Q: What surface does the binder cover on its target, a FimD/PapC C-terminal domain-containing protein from Escherichia albertii?

The target sequence is: MLITSSYAGEVLPFGADVFDEDNVHVGTVTQGSVIYARVRNPQGILSVKWGDSAGTSCKVRYILMPGMENSDKQMIPQQFKTVCAI

The starting minibinder is: SNMMAIMQLVMLPIQFLQNMEAKDPRRRRRILRKFQRMLRKIERGEISRREAERELRELMAEFIEMLREDKKYRKYAKMFEKNFESVMQ

Modelled complex:
Amino acid sequence: MLITSSYAGEVLPFGADVFDEDNVHVGTVTQGSVIYARVRNPQGILSVKWGDSAGTSCKVRYILMPGMENSDKQMIPQQFKTVCAI
Amino acid sequence: SNMMAIMQLVMLPIQFLQNMEAKDPRRRRRILRKFQRMLRKIERGEISRREAERELRELMAEFIEMLREDKKYRKYAKMFEKNFESVMQ
């Protein structure tokens, strides 16, 4: 599945890596502070990382929308807005 | 829990409510507006963390109850409840 997510209270670094709860690389931060990720679970937590130091990662929570789950709508990226919490 | 995690718990219901097919559109709209108002208070710094936690607990319960009453959305009530508890304890 494909999630387009935007805006965590601060602008996320372009090109930051996105990992799921199993530390699998599932996406990246694109232009405009948008998280572009393919997730396997209907809900979860994504870790956004742009370094190895304290303060170079944050987390977002997601819940996939029900109306987009019919077979035709699963080909369209779901979009929602959230903040990335340290 | 920090205020940013509280914002996440507010913003997820907003997106969900905007896109759901509600059995009761007036109830959906009322709950949506309450979440949106809370988000504005947080963004403007007009509410303390403890006040936000208390208000969110009440509003989330109202939202979850609405989801439980609709067979199509009942599984999402459990998801939002779990998410809320993981932040608020």

A: Binder helices 1 and 4 cover the target's strands around Q43, K59 to I63 and F80 to V83, plus neighbouring loops. All structures and effects here are computed predictions, unconfirmed by experiment.

Q: Binder A5, in helix 1, just grazes target A85. What does A5→E do?

A: It is expected to help. E5 forms a salt bridge with target R61, and that charge pairing probably explains the gain. This mutant becomes the template.

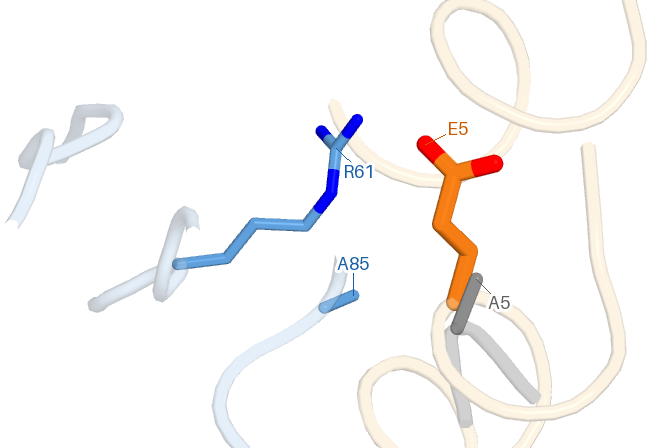
A5→E near target R61 and A85, with the old side chain gray, the new one orange and target residues blue. Throughout, dashed lines are the polar contacts of just the one model drawn; the text counts only contacts that most of the models share.

Q: And F16→W, where helix 1 rests against the target's loop residues M65 and P66?

A: This is expected to help too, and joins the template. W16 keeps those contacts, reaches target I63 and L64, and hydrogen-bonds to the I63 backbone. Binder L12 and N83 also meet I63. The indole likely suits this spot by offering more surface and an NH donor.

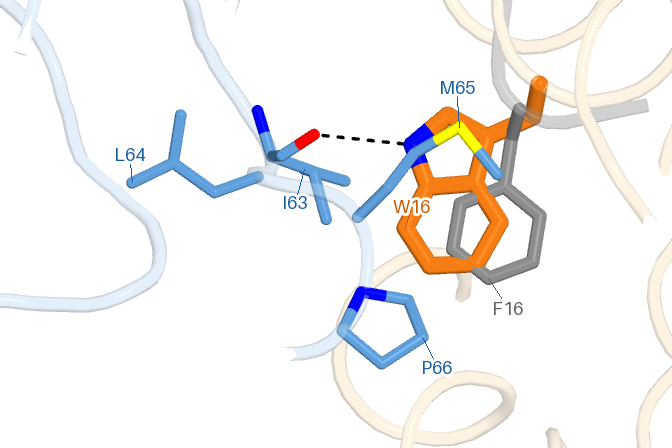
F16→W beside target I63, L64, M65 and P66.

Q: In helix 4, M79 lies against target P42, Q43 and I63. What about M79→D?

A: Little change is expected, so the template stands. D79 retains only I63, suggesting that methionine's other contacts contribute little.

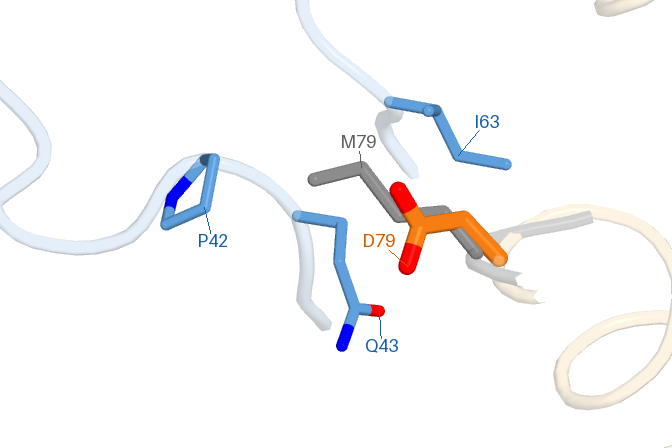
M79→D with target P42, Q43 and I63.

Q: K82, also in helix 4, has no lasting contact with the target. Does K82→S matter?

A: It looks neutral and is not kept. Serine stays clear of the target too.

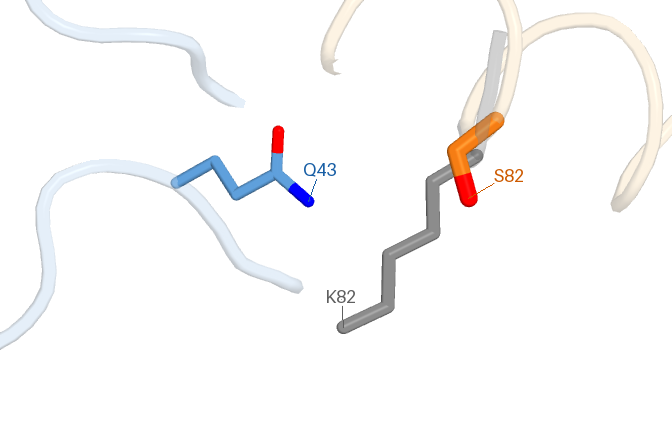
K82→S near target Q43.

Q: Take Q8→E/Y76→F. In helix 1, Q8 hydrogen-bonds to target R61 and the K59 and V83 backbone, while leaning on R61 and V83. In helix 4, Y76 touches target P66.

A: The pair is expected to hurt badly. F76 still touches P66, but E8 trades the original hydrogen bonds for bonding to the R61 backbone, and binder L12 loses target Y62 and I63. Losing glutamine's donor group is a plausible cause, though neither replacement is isolated.

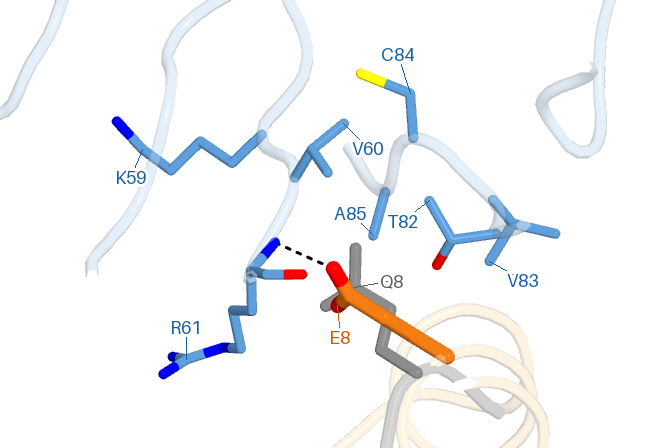
Q8→E among target K59, R61 and V83.

Q: What about M4→A/N83→Q? M4, in helix 1, touches target A85; N83, in helix 4, hydrogen-bonds to target R61 and contacts I63.

A: Together they are expected to help, and both enter the template. A4 still touches A85. Q83 keeps asparagine's partners and adds hydrogen bonds to target Q43 and the G44 and Y62 backbone. Its longer reach may explain the gain, but the credit belongs to the pair.

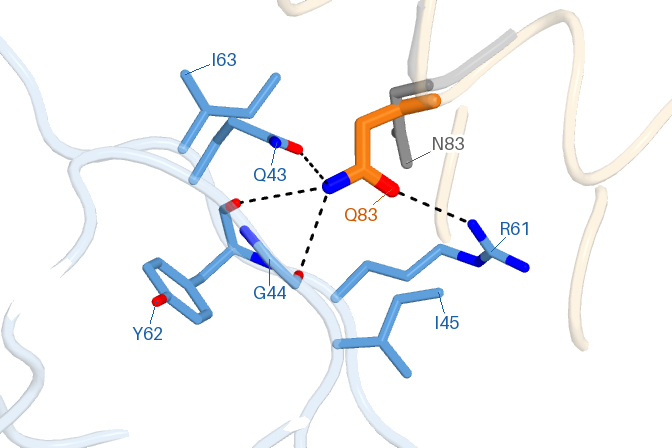
N83→Q with target Q43, G44, R61, Y62 and I63.

Q: How does Q8→V fare, replacing the amide that bonds to target K59, R61 and V83?

A: It is expected to hurt severely, so Q8 stays. Valine still contacts R61 and V83, but its side chain cannot hydrogen-bond. Nonpolar contact alone seems insufficient here.

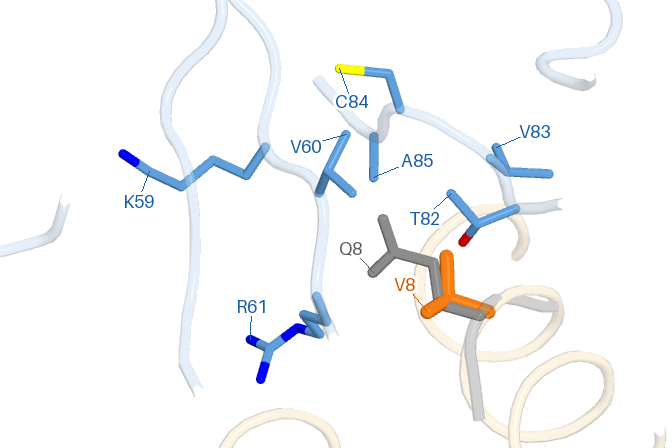
Q8→V facing target K59, R61 and V83.

Q: L12, in helix 1, nestles against target R61, Y62 and I63. What happens with L12→F?

A: The replacement is expected to hurt and is dropped. F12 keeps those neighbours and adds target F80, while binder K75 gains a salt bridge to target E69. These contacts do not explain the loss; the rigid ring may fit less comfortably.

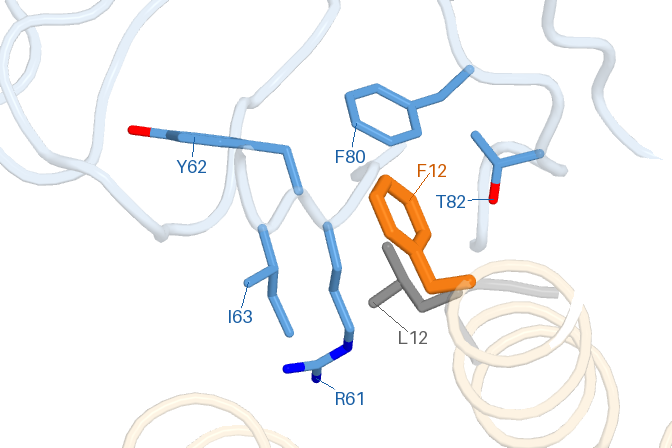
L12→F with target R61, Y62, I63 and F80.

Q: On the current template, M79 still meets target P42, Q43 and I63. What does M79→D do here?

A: Again no real difference is expected, and M79 remains. Aspartate now touches both Q43 and I63, so the P42 contact appears dispensable.

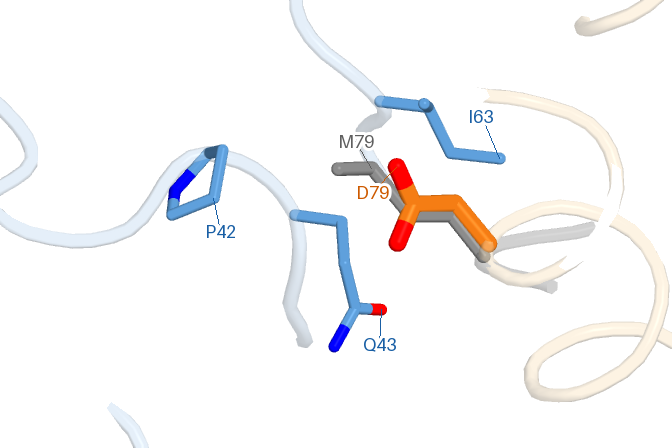
M79→D beside target P42, Q43 and I63.

Q: And Q8→F, where glutamine bonds to target R61 and the K59 and V83 backbone?

A: Expect it to hurt greatly. F8 lies against target R61 and Y62 without hydrogen bonds, and binder L12 loses those same residues. The ring probably disturbs its neighbour as well as removing the polar anchor.

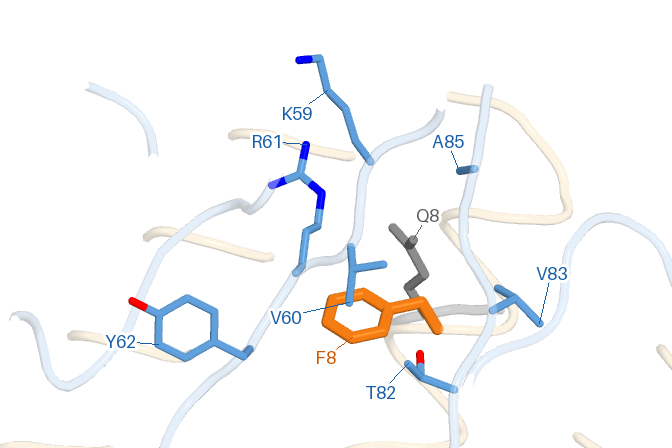
Q8→F near target K59, R61, Y62 and V83.

Q: Q8→N shortens the amide side chain that links target K59, R61 and V83. What follows?

A: That is expected to hurt, though less than valine or phenylalanine. N8 touches R61 and bonds to the V83 backbone, but the hydrogen bonds to K59 and R61 vanish. It seems too short to span the site.

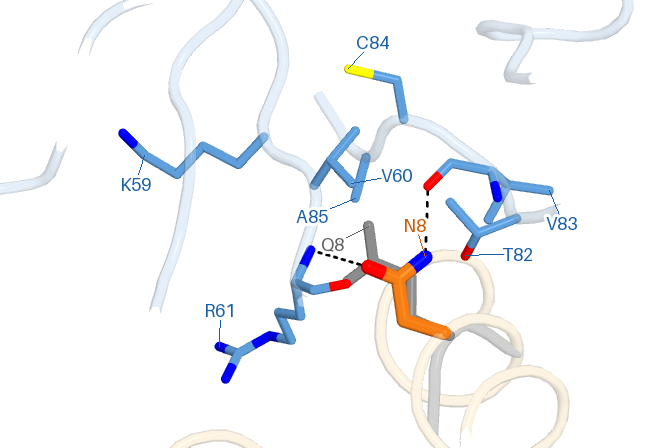
Q8→N with target K59, R61 and V83.

Q: Consider L12→F/Q15→R, both in helix 1. L12 contacts target R61, Y62 and I63, and Q15 contacts target F80.

A: This mutant is expected to hurt heavily. F12 gains target F80 but loses I63, while R15 keeps F80 and bonds to the target's Q79 backbone. Since L12→F alone costs less, arginine apparently adds harm in this combination, perhaps by shifting the ring off I63.

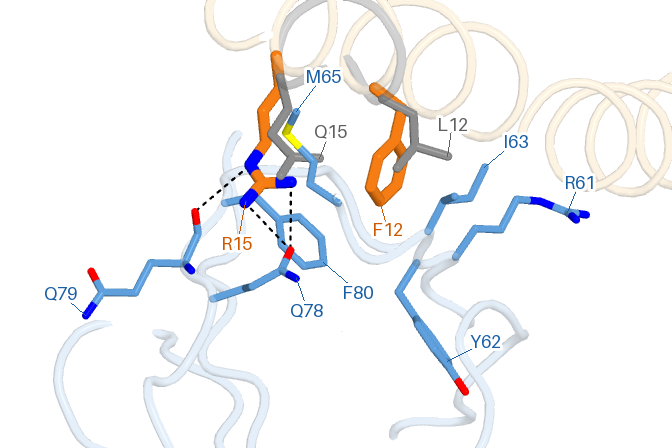
L12→F/Q15→R with target R61, Y62, I63, Q79 and F80.

Q: Binder K82 now brushes target Q43. What about K82→Y?

A: The expected effect is negligible, so lysine stays. Tyrosine also only skims Q43, consistent with a peripheral position.

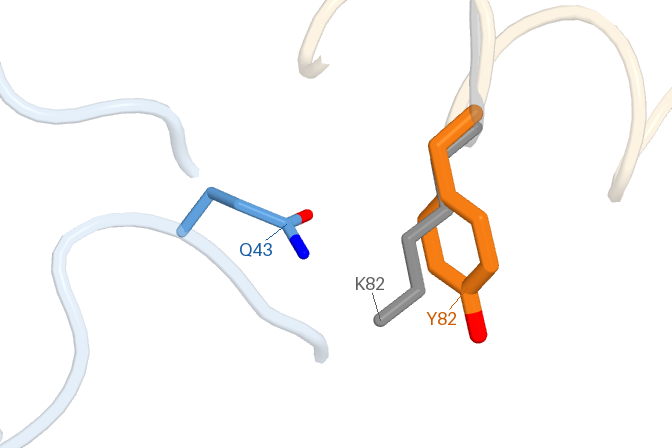
K82→Y near target Q43.

Q: What does Q8→S do at the hydrogen-bonding site formed by target K59, R61 and V83?

A: Serine is expected to hurt, about as asparagine does. It only grazes target R61, T82 and V83, probably lacking the reach for glutamine's bonds. Small polar residues seem less disruptive here than nonpolar ones.

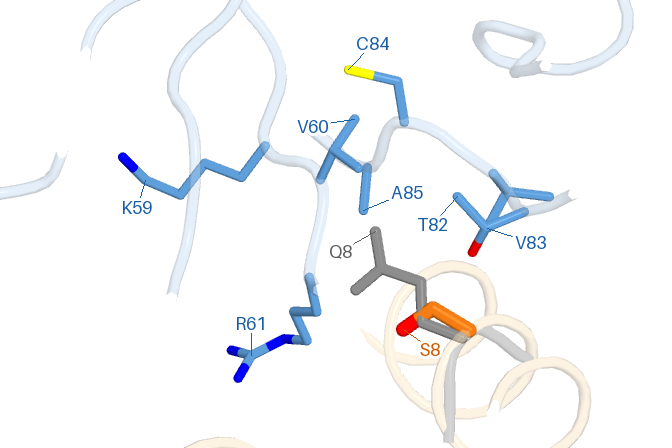
Q8→S among target K59, R61, T82 and V83.

Q: R27, in helix 2, makes no persistent target contact. And R27→K?

A: No shift is expected, and the template is unchanged. Lysine preserves the charge and likewise sits away from the interface.

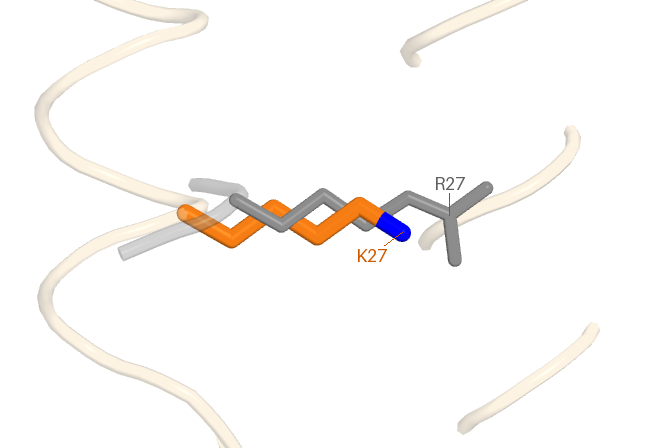
R27→K, with no target residue close enough to draw.

Q: How about N19→S/S86→L? N19, in helix 1, touches target M65, and S86, in helix 4, hydrogen-bonds to target R61.

A: The pair is expected to make little difference and is left out. S19 keeps M65, L86 only brushes target I45 and R61, and binder Q83 loses its bonds to the target's G44 and Y62 backbone. Those lost bonds may be nonessential, or their loss may be offset.

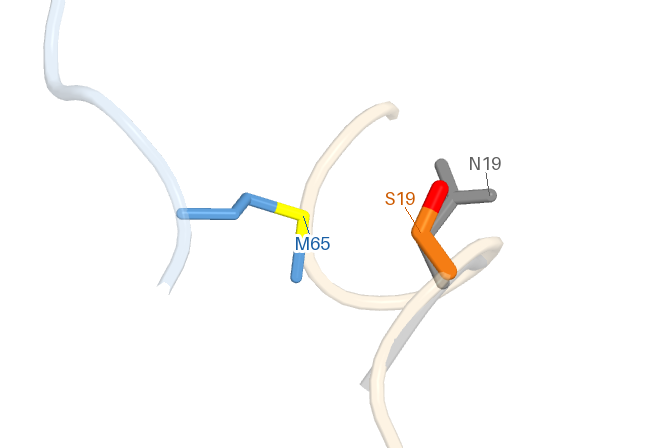
N19→S beside target M65.

Q: What of L12→W/K75→N? L12 sits against target R61, Y62 and I63, while K75, in helix 4, has no stable target partner.

A: These are expected to hurt substantially. The binder adopts a different pose, with W12 bonding to the target's I63 backbone and touching M65 and Q78 to F80; N75 stays unengaged. Tryptophan may be too bulky for the original site, though its effect is not isolated.

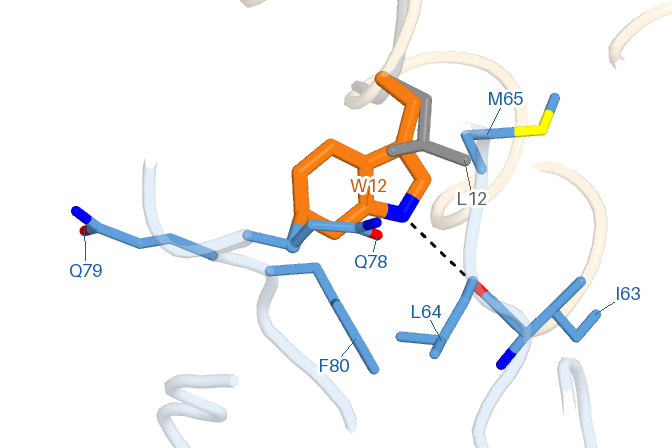
L12→W with target I63, M65, Q78, Q79 and F80, the old binder laid onto the new pose.

Q: And L12→M, at that same patch of target R61, Y62 and I63?

A: It is expected to perform much like leucine, which stays. Methionine preserves these contacts, presumably because it is flexible and similar in size.

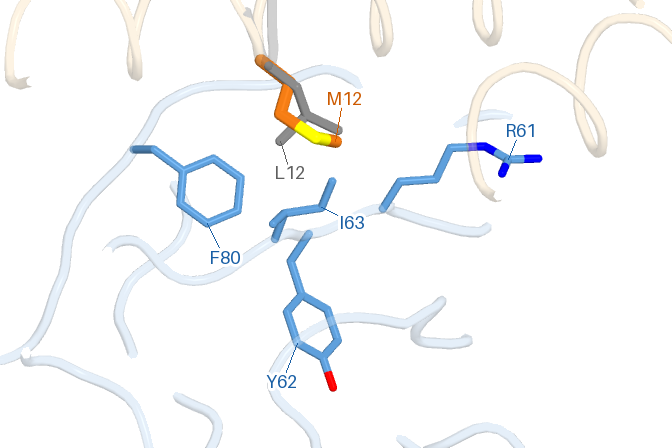
L12→M with target R61, Y62, I63 and F80.

Q: Which design comes out best?

A: The template carrying M4→A/A5→E/F16→W/N83→Q. Its interface is confidently modelled and predicted to be far better than the starting one.

Its sequence is: SNMAEIMQLVMLPIQWLQNMEAKDPRRRRRILRKFQRMLRKIERGEISRREAERELRELMAEFIEMLREDKKYRKYAKMFEKQFESVMQ

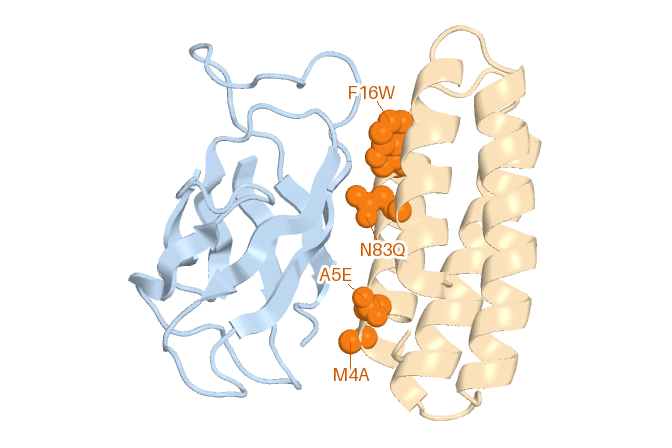
The final complex, with the target pale blue, the binder pale orange and the changed side chains as orange spheres.

Q: So what does this target want from a binder?

A: The predictions favor surrounding target R61 and bonding to the nearby backbone. Above all, they favor glutamine at binder position 8, apparently for both its length and its amide. They also favor glutamate at 5 to pair with R61, leucine or methionine at 12 against target R61 to I63, and tryptophan at 16 by target I63 to P66. Glutamine at 83 is favored alongside alanine at 4.

Binder positions 27, 79 and 82 tolerate the replacements tried. The predictions argue against shorter or nonpolar side chains at 8, aromatic rings at 12, and the combinations Q8→E/Y76→F and L12→F/Q15→R.